Substitutions in a nanobody against a Fibrobacter hexapeptide repeat protein

The target is a transferase family hexapeptide repeat protein from Fibrobacter, possibly a single domain of it.

Target sequence: MNFSEFKNAIKKQAYIESASEMHIHMHEAVERSRRITAEINGGFHTADELRELFFTLTGQPADKTFALFPPFYADYGQNITVGKNVFINSGCCFQDHGGIEIGDGSLIGQQVCSA

Starting nanobody, numbered sequentially along the chain: EVQLQASGGGLVQAGGSLRLSCAASGRSISDRTMAWFRQAPGKEREFVTAILRSGVPLSYTDSVKGRFTISRDNAKNTVYLEMNSLKPEDTAVYYCATLDRDNNPYIDRPEVYDYWGQGTQVTVSS

Folding the sequences together gives this model.
Amino acid sequence: MNFSEFKNAIKKQAYIESASEMHIHMHEAVERSRRITAEINGGFHTADELRELFFTLTGQPADKTFALFPPFYADYGQNITVGKNVFINSGCCFQDHGGIEIGDGSLIGQQVCSA
Amino acid sequence: EVQLQASGGGLVQAGGSLRLSCAASGRSISDRTMAWFRQAPGKEREFVTAILRSGVPLSYTDSVKGRFTISRDNAKNTVYLEMNSLKPEDTAVYYCATLDRDNNPYIDRPEVYDYWGQGTQVTVSS
Repeated sequence: MNFSEFKNAIKKQAYIESASEMHIHMHEAVERSRRITAEINGGFHTADELRELFFTLTGQPADKTFALFPPFYADYGQNITVGKNVFINSGCCFQDHGGIEIGDGSLIGQQVCSA
Repeated sequence: EVQLQASGGGLVQAGGSLRLSCAASGRSISDRTMAWFRQAPGKEREFVTAILRSGVPLSYTDSVKGRFTISRDNAKNTVYLEMNSLKPEDTAVYYCATLDRDNNPYIDRPEVYDYWGQGTQVTVSS
């Protein structure tokens, strides 16, 4: 099971089997998110660098209008979709197990945790 | 279609330093993620570090943290790995690699890389 299949299974509320390949992919996805967010949070980055890191985390096409102030946390990262002109202020935490979609022009305030 | 040539390996004593180079030809690497992997005898190929097209480094392993620095020179179409405070456990063949797709969260996995250089041997003696 690749990660795209994993994302689809979660969105359809598929069960995670006890010996399942899906459970392994879930752990790997969380570990990857933690490594990328550690880089986002682990020193100074320019706005362009933060944008590249964020869209590497989500795995989706970059949007030049996006901005982010660290720190930022996400459980998977790959279930996050953002529209145009989105700003995420510092301290935000996304629990994106079921998917998080941030619409155009959204301004996410400091220390917001979304699910 | 892109060809990678890793060089700069050799024999060095523990605590020493080496600089590896990965020269690319055929296509520009300016818009690509570049990575270094290593493989010790009898072990799986291991991710060392990567550099995004913006110049941001990503390192996923604690074993090299603070000792190895990746950099790129797009004008020379070359990526570097500066290795300091070398330890015998750093002994391995070091490979550089690149992938065509940007925005890939699995940059630590060798199977996502499209092009690989020939390895360069690094041997660290005690």

All structures and effects on binding reported here are computational predictions, with none measured experimentally.

1. Pro105Ala, in the binder's CDR3, is predicted to be advantageous relative to the starting design. The starting nanobody cannot be placed reliably on the target, whereas the mutant settles into a defined position with Ala105 against Gly59, in a target loop. A methyl group suits a close approach to glycine, and removing the proline ring may also free the CDR3 backbone. This mutant becomes the baseline.

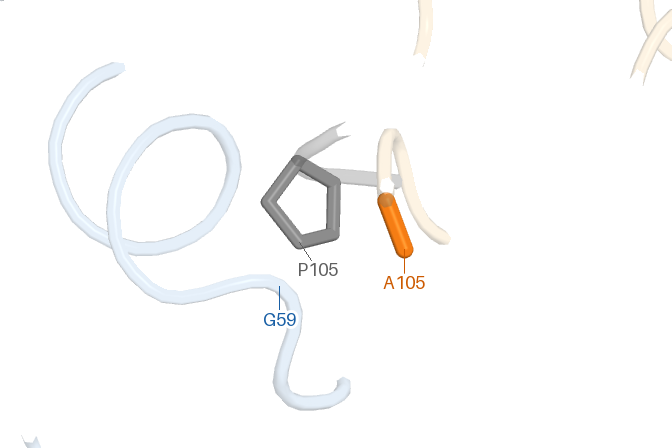
Pro105Ala near target Gly59, with the earlier binder overlaid on the new pose; in the close-ups, the old side chain is gray, the new one orange and target residues blue. Only one of the repeated predictions is pictured each time, with dashes for its possible hydrogen bonds; a bond that most other predictions lack is treated as absent in the text.

2. Ile107Gln, also in CDR3, is predicted to weaken binding severely. In the baseline, Ile107 rests against Thr56 on a target helix, and with glutamine the complex no longer has a dependable arrangement. The likely cost is the exchange of a hydrocarbon side chain, suited to the threonine methyl group, for an amide that needs polar partners. Ile107 is retained.

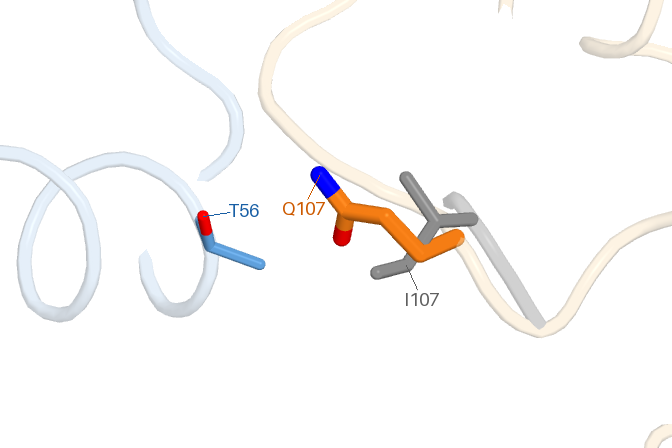
Ile107Gln and target Thr56, with the mutant overlaid on the baseline pose.

3. The CDR3 substitution Tyr106Phe is predicted to diminish binding. Tyr106 lies against Gln78 in a target loop, while the mutant's position on the target is uncertain. Only the hydroxyl is removed, which suggests that a polar tip on the ring matters beside the glutamine amide, although the baseline shows no steady hydrogen bond here. The substitution is dropped.

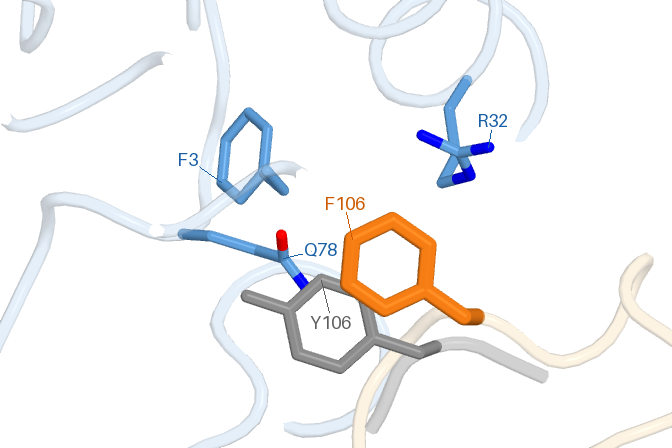
Tyr106Phe with target Phe3, Arg32 and Gln78.

4. Asn104Lys, in CDR3, is predicted to be highly damaging. The binder's Asn104 hydrogen-bonds to target Glu52 and Thr56 and fits against the latter; with lysine, no reliable binding mode emerges. A positive charge might seem to suit the glutamate, but lysine is longer and cannot accept a hydrogen bond, so it probably fails to reproduce the close fit of the short amide. The baseline is unchanged.

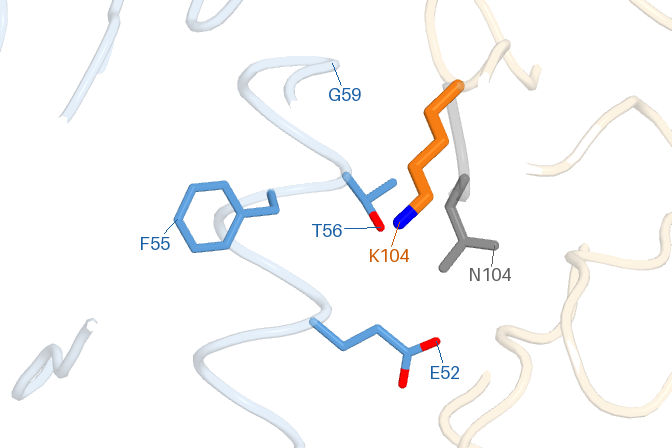
Asn104Lys with target Glu52, Phe55, Thr56 and Gly59.

5. In CDR2, Arg53Asn is predicted to diminish binding sharply. The binder's Arg53 makes a backbone hydrogen bond to target Glu52, and the mutant has no well-defined placement. Asparagine could supply the same backbone bond, so that contact alone does not explain the result. The loss of a long, positive side chain near an acidic stretch of target helix is a plausible cause. Arg53 stays.

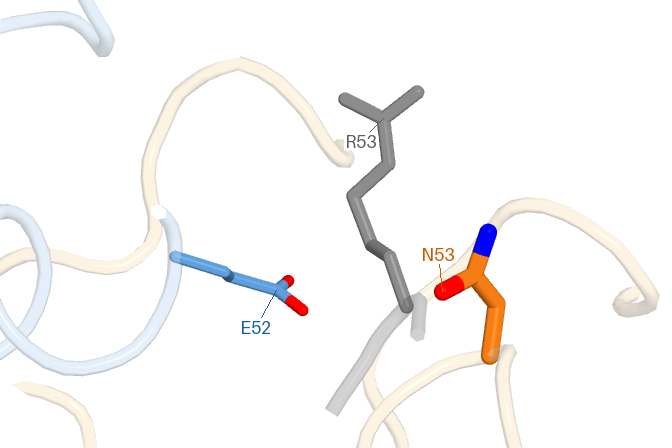
Arg53Asn and target Glu52, with the mutant superimposed on the baseline pose.

6. Val56Gln, in CDR2, is predicted to weaken binding greatly. The binder's Val56 nestles among target Glu39, His45, Glu49 and Leu53, and glutamine leaves the docking unresolved. Although much of this site is polar, the leucine, the histidine ring and the glutamate methylene groups offer surfaces for a compact hydrophobic residue. A longer, polar side chain probably fits them poorly, and valine is kept.

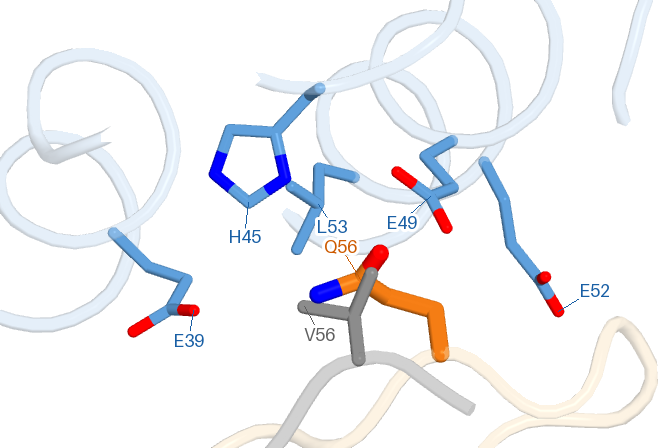
Val56Gln among target Glu39, His45, Glu49, Glu52 and Leu53.

7. Ile107Leu is predicted to strengthen binding. Leucine keeps the contact that isoleucine makes with target Thr56, and the gains appear elsewhere. The binder's Arg53 forms a salt bridge with target Glu52, its Asp102 meets target Pro61, and its Arg109 meets target Phe6. Moving the branch point while keeping the side chain hydrophobic may let the loops seat more closely. Leu107 joins Ala105 in the baseline.

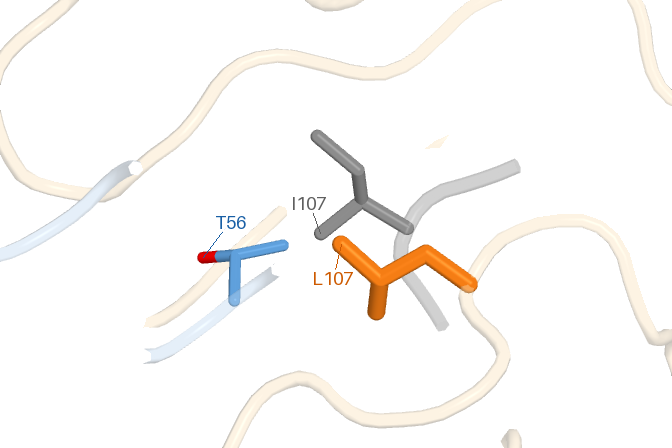
Ile107Leu beside target Thr56.

8. The CDR2 substitution Ser54Thr is predicted to boost binding. Serine hydrogen-bonds to target Glu52 through both backbone and side chain. Threonine preserves these bonds and also fits against target Asp48, Glu49 and Glu52, presumably helped by its extra methyl group. This appears to outweigh the loss of the contact between binder Arg109 and target Phe6. Thr54 is carried forward.

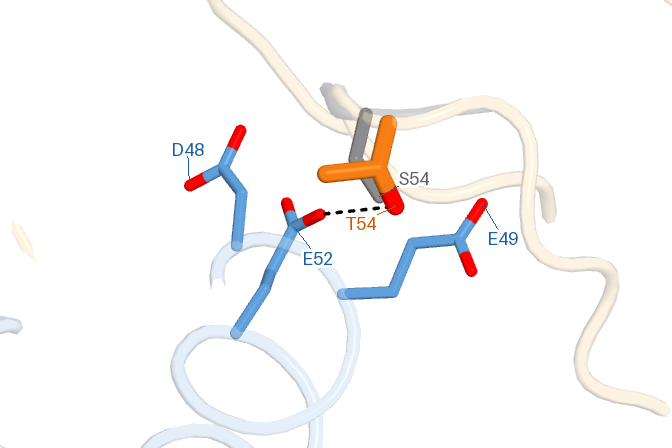
Ser54Thr with target Asp48, Glu49 and Glu52.

9. Ser59Trp in CDR2, combined with Asp108Glu and Val112Leu in CDR3, is predicted to be strongly damaging. The binder's Ser59 has a backbone hydrogen bond to target Arg35, whereas Trp59 spreads across target Arg32, Arg35 and Ile36. Glu108 does not keep the salt bridge from Asp108 to target Arg32, and neither residue at position 112 touches the target consistently. The nanobody shifts, and its Asn104 gains a backbone hydrogen bond to Arg32. It loses the backbone bond from Tyr60 to target Arg35, along with the contacts of Ala105 with target Gly59 and Tyr106 with target Phe6. This mutant cannot show which substitution is responsible, and none is adopted from it.

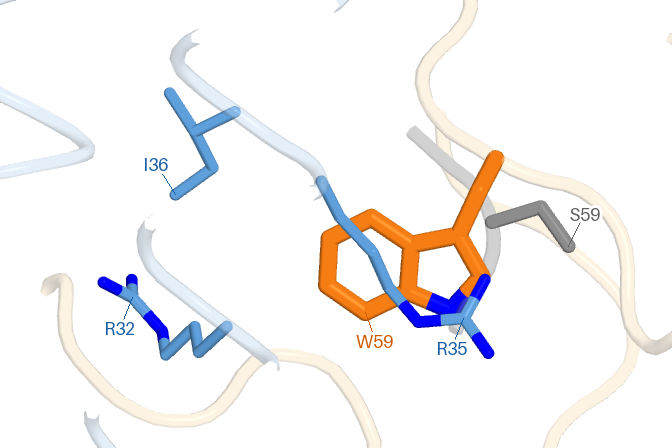
Ser59Trp, as part of this triple mutant, with target Arg32, Arg35 and Ile36.

10. Together, Leu52Gly and Thr54Asp in CDR2 and Tyr106Trp in CDR3 are predicted to diminish binding severely. In the baseline, binder Leu52 lies against target Glu52 and Leu53, and Thr54 engages target Asp48, Glu49 and Glu52. Tyr106 now touches target Phe6, Arg32 and Gln78, with a hydrogen bond to the glutamine. The mutant cannot be positioned with any certainty. Glycine removes a hydrophobic side chain, aspartate brings negative charge to an acidic patch, and tryptophan replaces the phenol with a larger ring system. Any of these could contribute, and all are discarded.

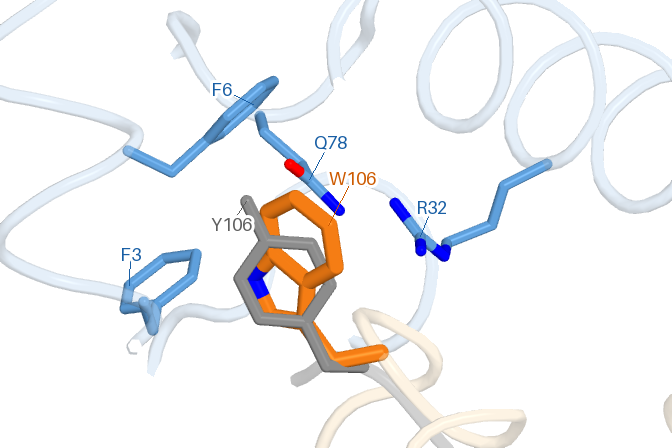
Tyr106Trp with target Phe3, Phe6, Arg32 and Gln78, the mutant being overlaid on the baseline pose.

11. Leu58Phe, in CDR2, is predicted to weaken binding substantially. The binder's Leu58 only grazes target Ile36 and Thr56. Phenylalanine makes firmer contact with Ile36, but the nanobody moves, losing the backbone bond from its Tyr60 to target Arg35 and the contact of its Ala105 with target Gly59. The rigid ring seems to be accommodated at the expense of the wider interface. Leu58 remains.

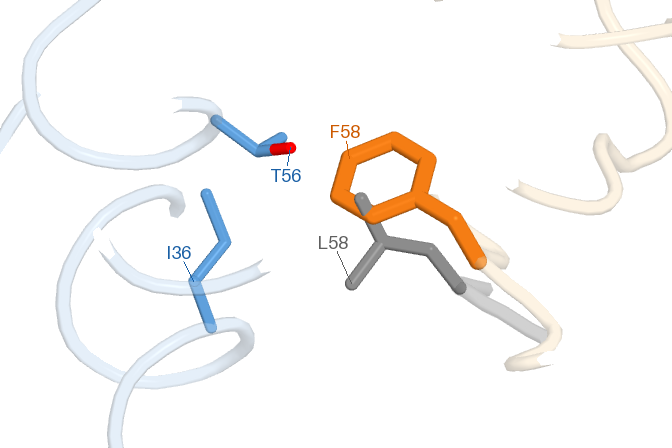
Leu58Phe with target Ile36 and Thr56.

12. Thr33Ala in CDR1, combined with Ser59Trp and Asp108Glu, is predicted to be advantageous. Trp59 again covers target Arg32, Arg35 and Ile36, where its broad ring suits both the arginine side chains and the isoleucine. The backbone bonds from binder positions 59 and 60 to Arg35 are lost, but this time Glu108 maintains the salt bridge with target Arg32. Position 33 has no persistent target contact before or after. The difference from mutant 9 therefore lies in adding Thr33Ala, omitting Val112Leu, or both, and direct contacts do not explain it. All three substitutions enter the baseline.

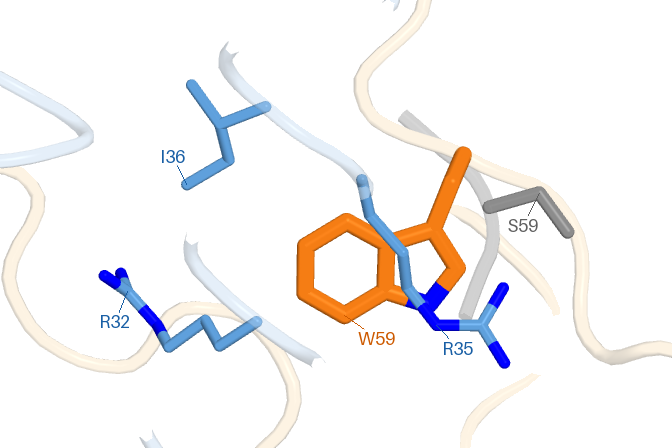
Ser59Trp, in the mutant that also carries Thr33Ala and Asp108Glu, with target Arg32, Arg35 and Ile36.

13. Thr54Arg is predicted to weaken binding. Arg54 forms a salt bridge with target Asp48 and keeps the backbone bond to target Glu52, but gives up threonine's side-chain hydrogen bond to Glu52 and its contact with Glu49. The neighboring binder residue, Arg53, also loses the salt bridge it has with Asp48 in the current baseline. The new charge thus appears to take over an existing pairing while sacrificing the fit of a small hydroxyl residue. Threonine is retained.

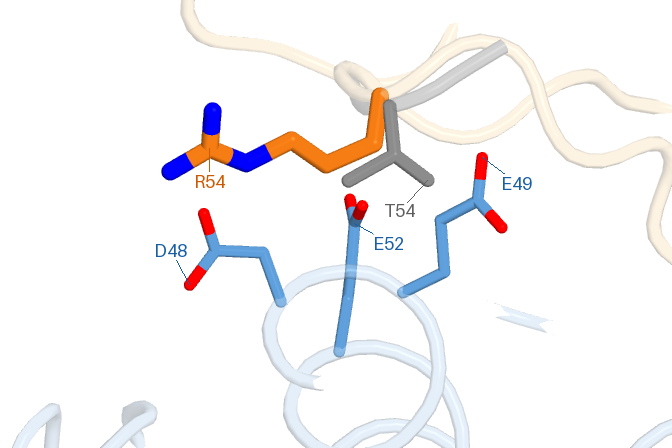
Thr54Arg with target Asp48, Glu49 and Glu52.

14. Asn104Tyr is predicted to be very damaging. Tyrosine lies against target Glu52 and Thr56 and makes a backbone hydrogen bond to target Arg32, but asparagine's hydrogen bond to Thr56 disappears. Binder Leu58 also loses contact with target Ile36, as does binder Asp102 with target Pro61. Taken with the lysine mutant, this suggests that the site needs a short polar side chain and accommodates larger ones poorly. The baseline keeps Asn104.

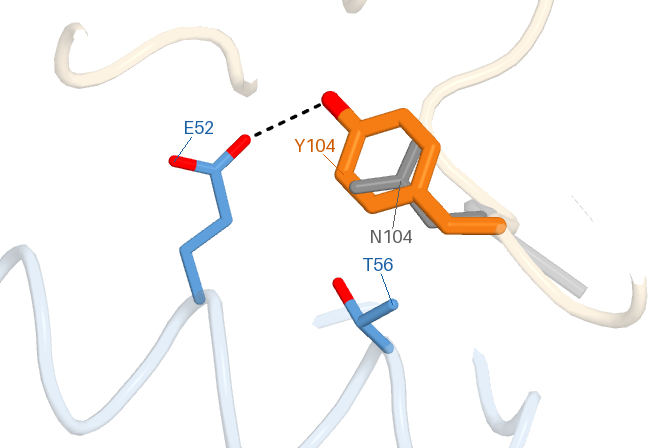
Asn104Tyr with target Glu52 and Thr56.

15. The reversion Trp59Ser is predicted to diminish binding markedly. Where the binder's tryptophan covers target Arg32, Arg35 and Ile36, serine merely brushes Arg35, and the adjacent Leu58 comes away from Ile36. Because only this position changes, the result shows that Trp59 is important in the current baseline, probably through the surface it buries. It is kept.

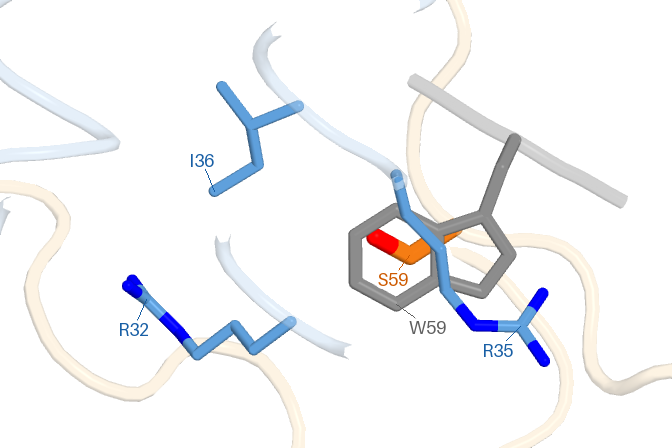
Trp59Ser with target Arg32, Arg35 and Ile36.

16. Leu107Glu is predicted to weaken binding drastically. The binder's Leu107 now makes only light contact with target Arg32 and Thr56, yet with glutamate no trustworthy complex is obtained, despite the nearby positive charge. Such slight contacts do not account for so large an effect. As with Ile107Gln, a polar replacement may disturb a hydrophobic residue that helps shape CDR3. Leucine stays.

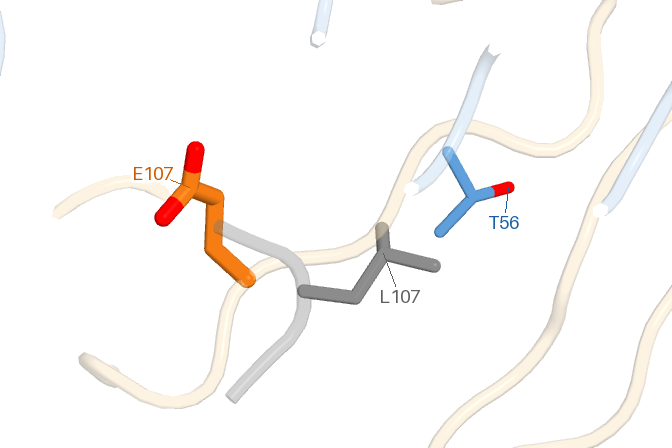
Leu107Glu and target Thr56, with the mutant placed on the baseline pose.

17. Trp59Gln is predicted to be damaging, though less so than serine at this position. Glutamine still lies against target Arg35 but loses Arg32 and Ile36, and binder Leu58 again parts from Ile36. The order of tryptophan, glutamine and serine is consistent with a benefit from covering more of this helix face. The baseline is unchanged.

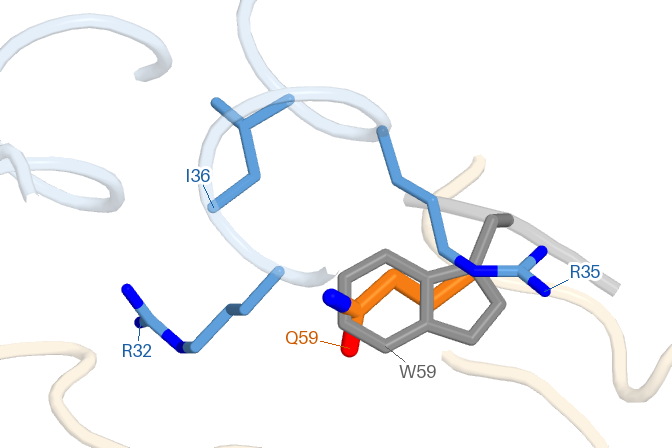
Trp59Gln with target Arg32, Arg35 and Ile36.

The best design overall is mutant 12, which carries Thr33Ala, Ser54Thr, Ser59Trp, Pro105Ala, Ile107Leu and Asp108Glu. It is predicted to bind far better than the starting nanobody, with a confidently modelled interface.

Final sequence: EVQLQASGGGLVQAGGSLRLSCAASGRSISDRAMAWFRQAPGKEREFVTAILRTGVPLWYTDSVKGRFTISRDNAKNTVYLEMNSLKPEDTAVYYCATLDRDNNAYLERPEVYDYWGQGTQVTVSS

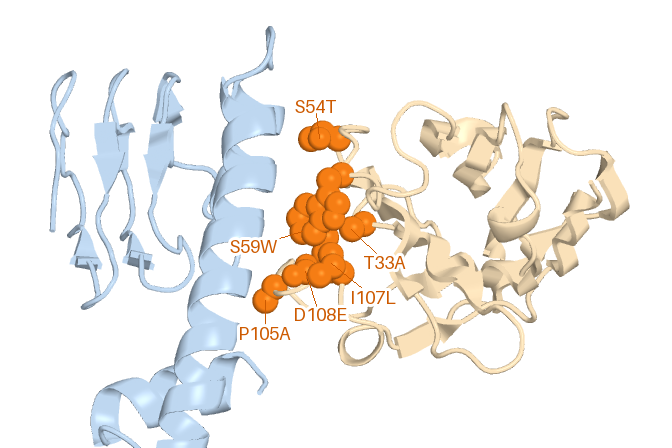
The final complex, with the target in pale blue, the binder in pale orange and side chains that differ from the start as orange spheres.

The predictions favor a binder that engages neighboring helical surfaces of this target through CDR2 and CDR3. At the acidic stretch formed by target Asp48, Glu49 and Glu52, they favor arginine at binder position 53 and a small hydroxyl residue, preferably threonine, at 54. Compact hydrophobic side chains sit alongside, with binder Leu52 and Val56 both meeting target Leu53. The face bearing target Arg32, Arg35 and Ile36 suits a broad aromatic ring at binder position 59, next to leucine at 58, while binder Glu108 and the framework residue Asp62 pair with Arg32 and Arg35, respectively.

In CDR3, the preferred residues are a short amide at 104 to hydrogen-bond with target Thr56, alanine at 105 against target Gly59, tyrosine at 106 between target Phe3 and Gln78, and leucine at 107. Binder Asp102 and Asn103 against target Pro61, and Arg109 bonded to the backbone of target Met1, complete the modelled interface. The predictions disfavor glutamine at 56, polar or acidic residues at 107, larger side chains at 58 and 104, smaller ones at 53 and 59, proline at 105 and removal of the Tyr106 hydroxyl. They also discourage additions such as arginine at 54, which gain a local contact while displacing those already in place.